The target is a four-helix bundle protein from Bacteroidales.

Target sequence: MSKVQRFEDLTIFQMARDLCKDVYAITKDGEFHKDMRFVQQIHAAAGSIMDNIAEGYERDGNKEFINFLYIAKGSCGEVRSQIIRATDEGFIDKDTAQKLYNDSLNLSKAISKFITSLKGSSITGLKHLKPES

Starting minibinder sequence: MKFLSALAFAKYLLKLAGVKDPEKFPKLQKKAKKIAKAFQKAVKKIDDDDDEAYGELLAVAARKMREAYVDEKLEIEEEEKKQ

Predicted starting complex, target first:
């Protein structure tokens, strides 16, 4: 694995970006698109994951980064709940819903693992950590 | 932590929600102050070194801010359509 030098290199950021792309895709058309309030809510929650990972990375301290990562993790849970709601409303099919549910759950777990790694590295800042494979 | 004052934290939460023109969202600004005060009150009840509890409280505050922002933005857009 190459050294992490920017937030785009983080696996958790790449996973969040992919989740956002999928959320945008399922809300583009059909009955889901017509529920403007729900669309805006799930877009904002998904974007929050990406934005808080990026914002936290740009901070010069593990403790500040961890705070932003907890926000990102909370947003993962929110997206997972919204996928359940969208499925119950009939807005997305079961196979798509299962994939997005799993992706948001896996991202939450990856963020938690990353937080634990940062806590174990109390001597140096984030930019000296190597990404986990 | 310099943004732990209610006013400073409210401004921080507005930035986290992506609000660039907060003066356009008066309901959000009022709610941001209430969310920041509730956050400060909750933080006093947890151990100073409990980073997980602090992070969870911060995540709740950020979520409430984002929800309020989406609500008011949609309200404003609906009002603009009637004009």
């Amino acid at each position: 694995m190459s050294k992490v030098q920017r937030f785009e290199d983080l696996t958790i950021f790449q996973m969040a970006r992919d989740l956002c792309k999928d959320v945008y895709a399922i809300t583009k058309d059909g009955e889901f698109h017509k529920d403007m309030r729900f669309v805006q809510q799930i877009h904002a929650a998904a974007g929050s994951i990406m934005d808080n990972i990026a914002e936290g990375y740009e901070r010069d301290g593990n403790k500040e980064f961890i705070n932003f990562l907890y926000i990102a993790k909370g947003s993962c849970g929110e997206v997972r709940s919204q996928i359940i709601r969208a499925t119950d409303e009939g807005f997305i099919d079961k196979d798509t819903a299962q994939k997005l549910y799993n992706d948001s759950l896996n991202l939450s777990k990856a963020i938690s693992k990353f937080i634990t790694s940062l806590k174990g590295s109390s001597i140096t800042g984030l930019k000296h950590l190597k990404p986990e494979s | 932590m310099k943004f732990l004052s209610a006013l400073a934290f409210a401004k921080y939460l507005l930035k986290l929600a992506g609000v660039k023109d907060p003066e356009k969202f008066p309901k959000l600004q009022k709610k941001a102050k209430k969310i920041a005060k509730a956050f400060q009150k909750a933080v006093k009840k947890i151990d100073d070194d409990d980073d997980e509890a602090y992070g969870e409280l911060l995540a709740v505050a950020a979520r409430k801010m984002r929800e309020a922002y989406v609500d008011e933005k949609l309200e404003i857009e609906e009002e603009e359509k009637k004009q």

All structures and binding changes described here are computed predictions, not laboratory measurements.

## Mutant 1: Y12F and A62V

With Y12F and A62V, computed binding drops sharply from that of the starting design, which remains the current lead. Originally, binder Y12 grazes target F68 and binder A62 rests against target I71. The mutant cannot be placed reliably on the target. Valine may crowd I71, but the loss of the tyrosine hydroxyl could also matter.

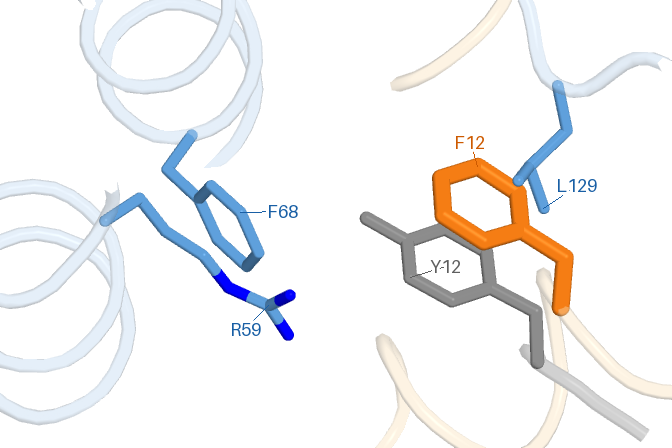
Y12F near target R59, F68 and L129, with the old side chain in gray, the new one in orange and target residues in blue. Only one of the repeated predictions is pictured each time, with dashes for its possible hydrogen bonds; the description keeps to bonds found in a majority of the models.

## Mutant 2: F9T and L16F

F9T with L16F increases predicted affinity, and the mutant becomes the current lead. Binder position 9 makes no lasting target contact in either form. On helix 1, F16 keeps the leucine's contacts with target F68 and I71 and adds a backbone hydrogen bond to target N52. That bond may help, although the edits are not tested separately.

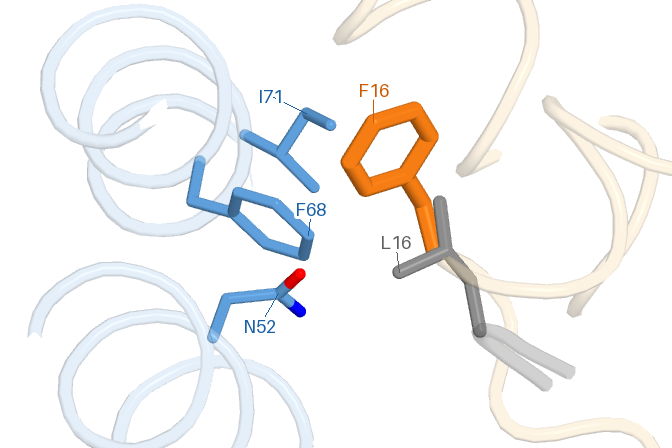
L16F beside target N52, F68 and I71.

## Mutant 3: K15A and E52H

The calculation disfavors K15A with E52H. Alanine removes a positive charge near target R59 but makes no stable contact itself. On binder helix 3, H52 lies against target Y70, as the glutamate does, and adds a hydrogen bond to it. Both changes look helpful, so the contacts do not explain the decline.

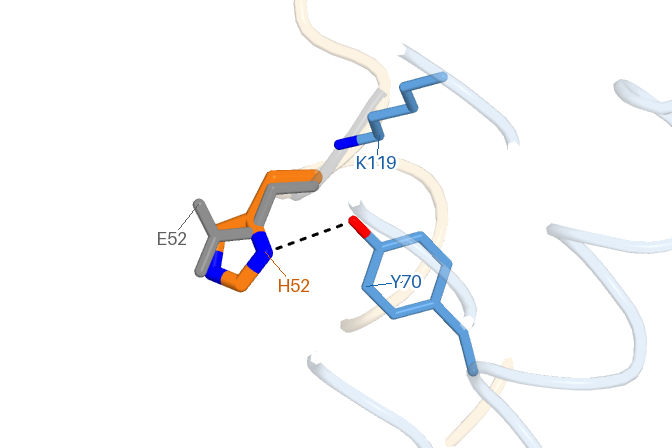
E52H near target Y70 and K119.

## Mutant 4: G55S and L58A

G55S and L58A together lower predicted affinity greatly. In the current lead, binder G55 just reaches target Y70, while binder L58 sits against target N67 and I71. The mutant has no dependable binding arrangement. Alanine plausibly gives up needed hydrophobic contact, and serine adds bulk where there may be little room.

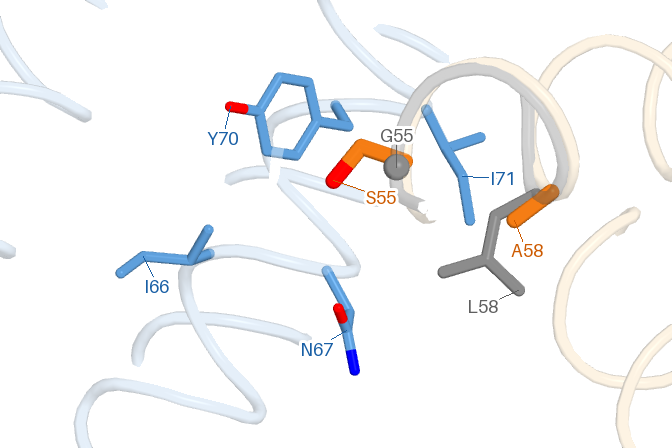
G55S and L58A, overlaid on the earlier pose, near target I66, N67, Y70 and I71.

## Mutant 5: E52L and L58M

Computed binding falls steeply with E52L and L58M. These edits replace the binder's contact with target Y70 and its contacts with target N67 and I71, and the resulting complex is too uncertain to interpret. Methionine is hydrophobic like leucine, but its unbranched, flexible chain may fit differently.

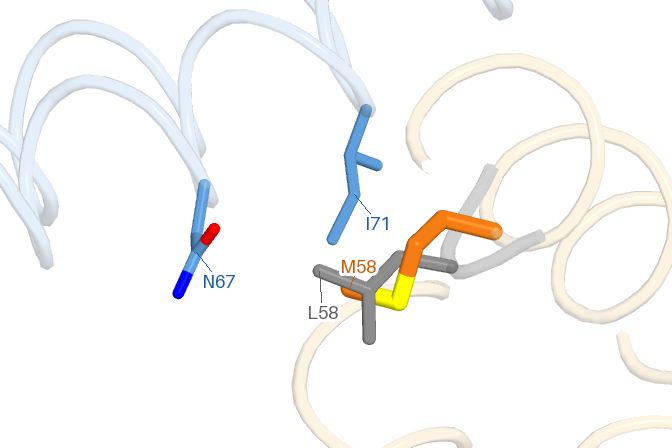
L58M beside target N67 and I71.

## Mutant 6: A59T and R66K

The pair A59T and R66K is strongly disfavored by the calculation. In the current lead, binder A59 skims target Y70, I71 and G74. Binder R66 lies along target A44, A45 and S48, hydrogen-bonds to S75 and forms a salt bridge with E78. No trustworthy placement emerges for the mutant. Lysine keeps the charge without arginine's broad hydrogen-bonding group, but the threonine could equally be responsible.

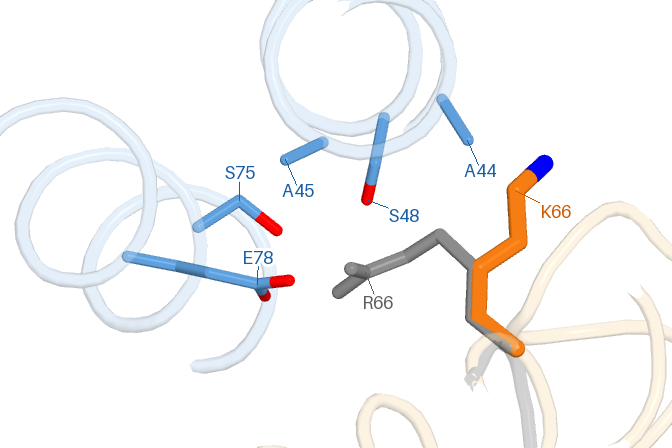
R66K, overlaid on the earlier pose, among target A44, A45, S48, S75 and E78.

## Mutant 7: E52L and V70L

For E52L with V70L, predicted affinity decreases markedly. Before the edits, binder E52 touches target Y70 and binder V70 touches target Q40; afterward, the binder's position is unresolved. E52L also appears in mutant 5, which makes it suspect, but it has a partner edit both times.

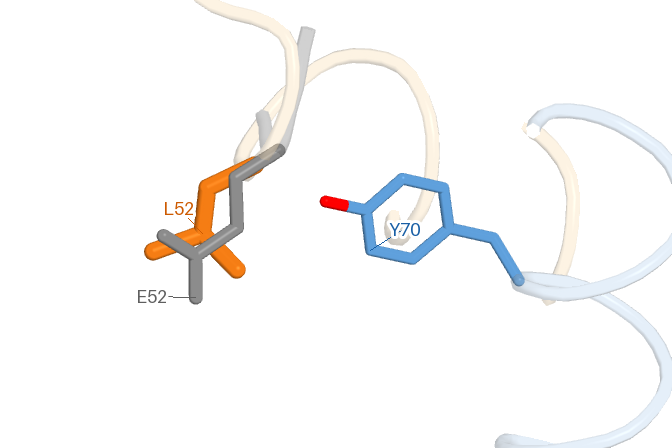
E52L, overlaid on the earlier pose, next to target Y70.

## Mutant 8: K15I and R63A

Computed binding goes up with K15I and R63A, and both carry forward into the current lead. Isoleucine removes the like-charge pairing with target R59 and, unlike the alanine of mutant 3, reaches target F68. Shortening binder R63 gives up most of its contact with target E78. Elsewhere, binder E67 no longer sits near the similarly charged E78, and binder E52 leaves target Y70. Reduced repulsion and new hydrophobic contact may together account for the gain.

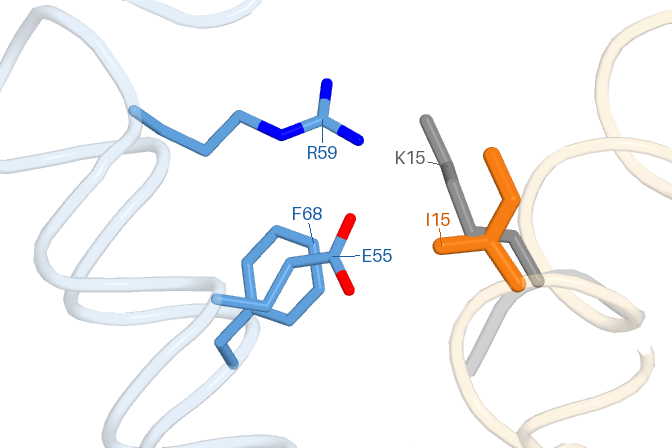
K15I near target E55, R59 and F68.

## Mutant 9: D51W and R66L

D51W with R66L brings a large decrease in predicted affinity. Binder D51 only brushes target Y70 and K119, whereas binder R66 now hydrogen-bonds to target S48 as well as S75 and pairs with E78. The mutant's docking is uncertain. Leucine cannot supply those polar interactions, though the bulky tryptophan may contribute too.

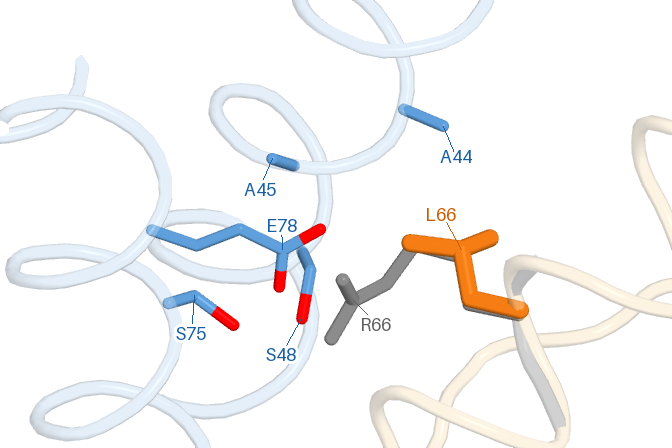
R66L, overlaid on the earlier pose, among target A44, A45, S48, S75 and E78.

## Mutant 10: E52M and R66N

The calculation heavily disfavors E52M with R66N. Binder E52 is only in slight contact with target Y70 and K119 at this stage, and the mutant yields no reliable complex. Asparagine can form hydrogen bonds, but it is neutral and probably too short to replace arginine between target S48, S75 and E78.

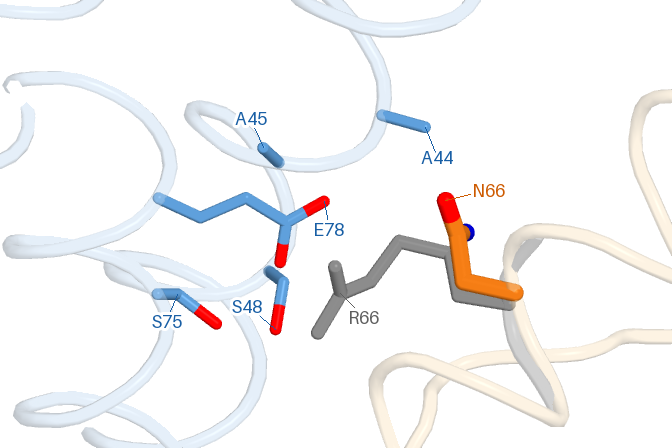
R66N, overlaid on the earlier pose, among target A44, A45, S48, S75 and E78.

## Mutant 11: F16S

F16S alone is favored by the calculation and joins the current lead. Serine keeps the backbone hydrogen bond to target N52 and the contact with I71, but releases F68. Binder Y12 now rests against target F68, binder I15 moves from F68 to target E55, and binder E52 regains target Y70. The smaller residue may let its neighbors settle better. The ring at position 16 appears dispensable, as a backbone bond requires no particular side chain.

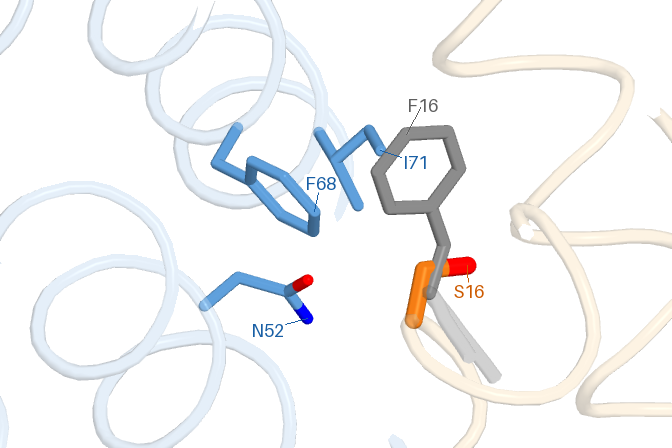
F16S beside target N52, F68 and I71.

## Mutant 12: E52D and R66M

With E52D and R66M, computed binding goes down substantially and the binder shifts. The shorter D52 only grazes target Y70 and K119. Methionine retains contact with target A44 but loses A45, the hydrogen bonds to S48 and S75, and the E78 salt bridge. Binder I15 also leaves target E55. A long side chain without arginine's polar tip seems insufficient, although E52D may share the cost.

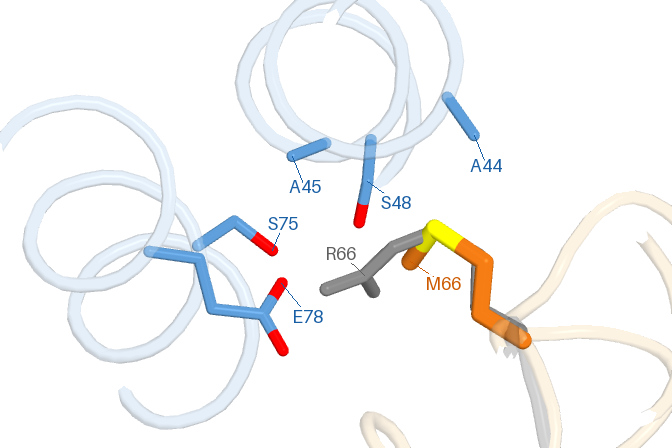
R66M among target A44, A45, S48, S75 and E78.

## Mutant 13: A59T

On its own, A59T sharply reduces predicted affinity. Where alanine lightly touches the target, threonine presses against G74 and hydrogen-bonds to the backbone of Y70. Meanwhile, binder E52 loses target Y70 and binder R66 loses target A45. The branched side chain probably disturbs a close fit between helices. Because A59T is so costly alone, mutant 6 says little about R66K.

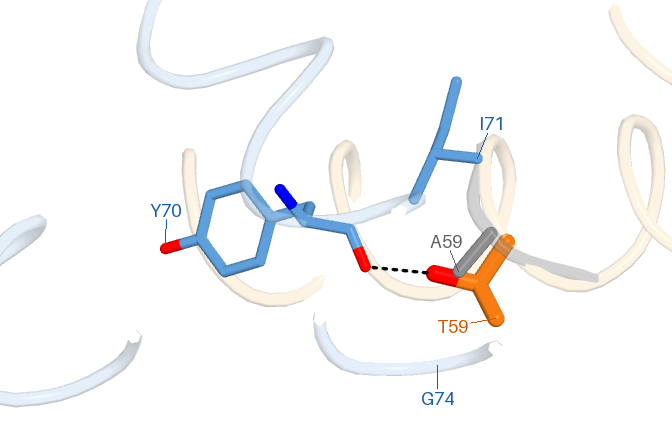
A59T against target Y70, I71 and G74.

## Mutant 14: L58Y

L58Y is strongly disfavored by the calculation. Tyrosine keeps target I71 but exchanges N67 for G74, and the binder moves. Binder E52 loses target Y70, R66 loses its hydrogen bond to target S48, and L74 loses target Q40. The ring apparently does not fit the leucine's space, with effects all along helix 3.

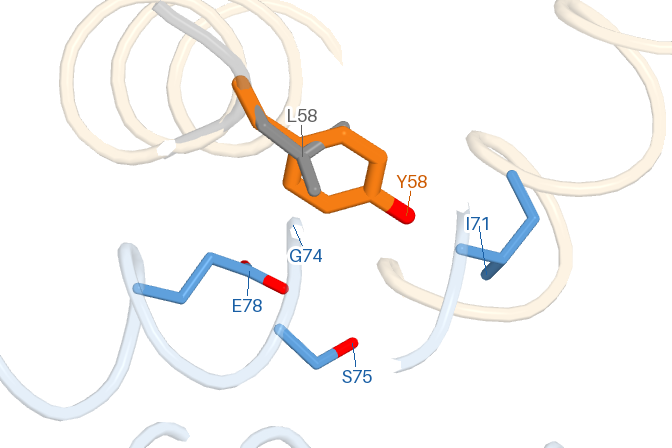
L58Y, with the old binder overlaid on the new pose, near target I71, G74, S75 and E78.

## Mutant 15: Y12K and I15K

Predicted affinity falls a long way with Y12K and I15K. Binder K12 loses the tyrosine's contact with target F68. K15 forms a salt bridge with target E55 but restores a positive charge near R59. Binder Y54 and V70 gain contacts with target N67 and Q41, respectively, while binder A62 loses target I71 and R66 no longer lies against target S48. The new interactions seem not to repay these losses.

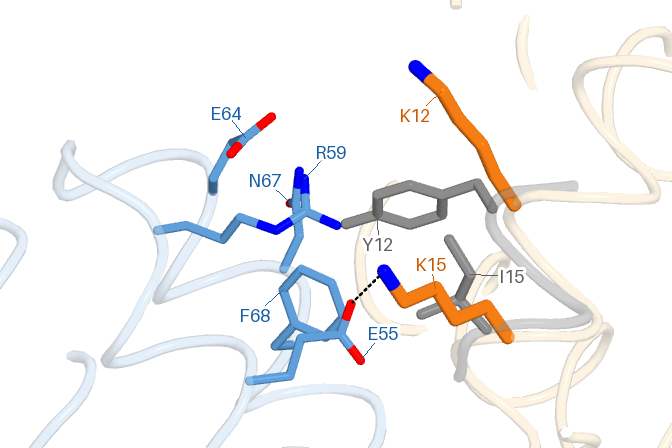
Y12K and I15K near target E55, R59, E64, N67 and F68.

## Mutant 16: Y12R and L74V

Y12R with L74V leaves computed binding essentially unchanged, and neither edit is kept. Unlike lysine, arginine at binder position 12 preserves contact with target F68, perhaps through its flat guanidinium group, and it adds a salt bridge with E64. Binder V74 touches target R37 and Q40, as leucine does. Both edits may be neutral, or their effects may cancel.

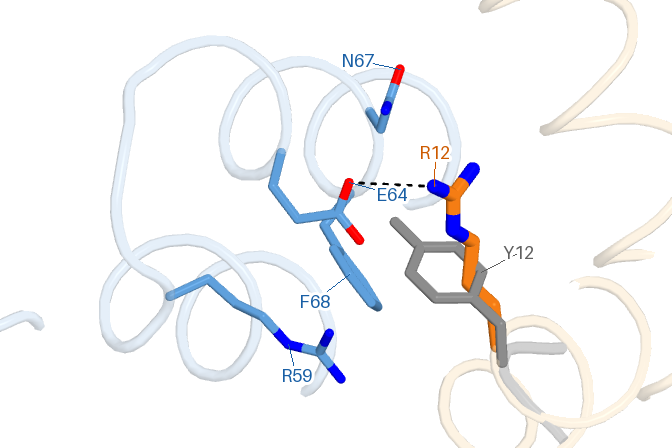
Y12R near target R59, E64, N67 and F68.

## Mutant 17: A59W and A62V

A59W and A62V send computed binding far down. Tryptophan spreads over target I71, G74 and E78 and hydrogen-bonds to E78, while valine retains the contact with I71. Binder R66, however, no longer rests against target S48. As with A59T, added bulk may compromise the arginine's fit, although A62V could contribute.

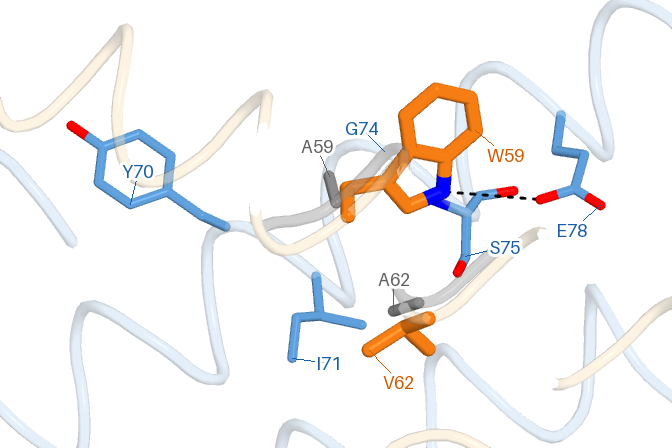
A59W and A62V against target Y70, I71, G74, S75 and E78.

## Mutant 18: G55L and L58M

The calculation disfavors G55L with L58M by a wide margin. Replacing glycine's slight contact with target Y70, leucine reaches target I66, N67, Y70 and L126, while methionine keeps I71 but loses N67. The binder shifts, bringing its I15 against target F68 and its D51 against target L126, with a hydrogen bond to that residue's backbone. The added contacts may reflect displacement into a poorer arrangement.

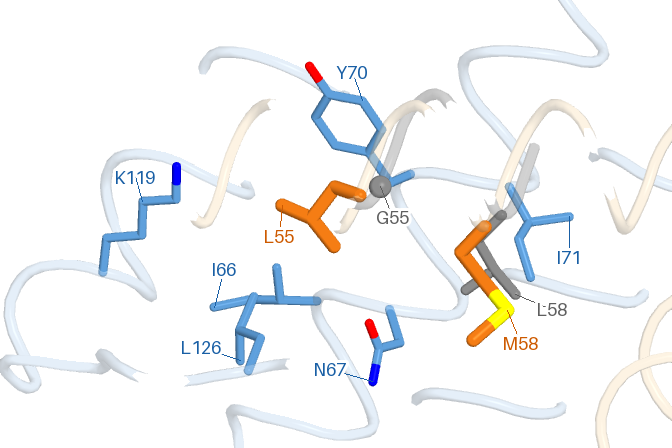
G55L and L58M near target I66, N67, Y70, I71, K119 and L126.

## What the predictions favor

The best design overall is mutant 11, which carries F9T, K15I, L16S and R63A. Its modelled interface is confident, and its predicted binding is far better than the starting design's.

Final sequence: MKFLSALATAKYLLISAGVKDPEKFPKLQKKAKKIAKAFQKAVKKIDDDDDEAYGELLAVAAAKMREAYVDEKLEIEEEEKKQ

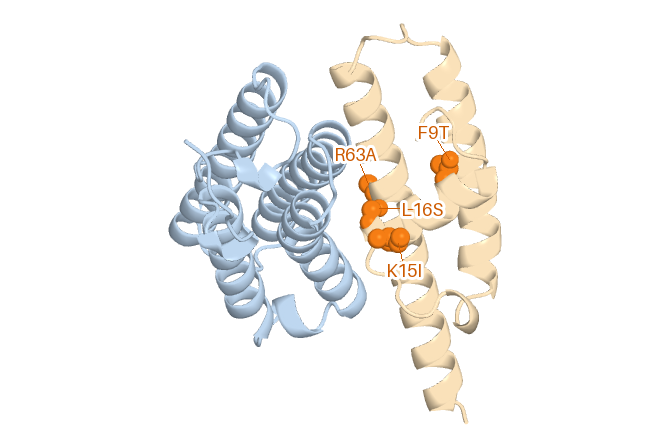
The final complex, with the target in pale blue, the binder in pale orange and side chains that differ from the start as orange spheres.

On binder helix 3, the predictions favor arginine at 66, lying along target A44, A45 and S48 and bonding to S48, S75 and E78. Every replacement fares much worse, though each comes with a second edit. Leucine suits position 58, against target N67 and I71, and small residues appear to suit 55, 59 and 62. Binder E52 meets target Y70, while V70, D71 and L74 cover target Q40 and R37, with D71 providing a salt bridge whose value is untested.

On helix 1, the predictions favor a side chain at 12 that lies against target F68, such as tyrosine or arginine. They also favor an uncharged isoleucine at 15 and a small serine at 16, where the backbone bonds to target N52.

The changes to avoid are enlarging binder positions 55, 59 or 62, reshaping L58, replacing R66 and placing lysine near target R59. Of these, only A59T and L58Y are shown to lower predicted affinity on their own. Throughout, a new hydrogen bond or a larger contact patch tends not to raise computed binding when it disturbs the fit of helix 3.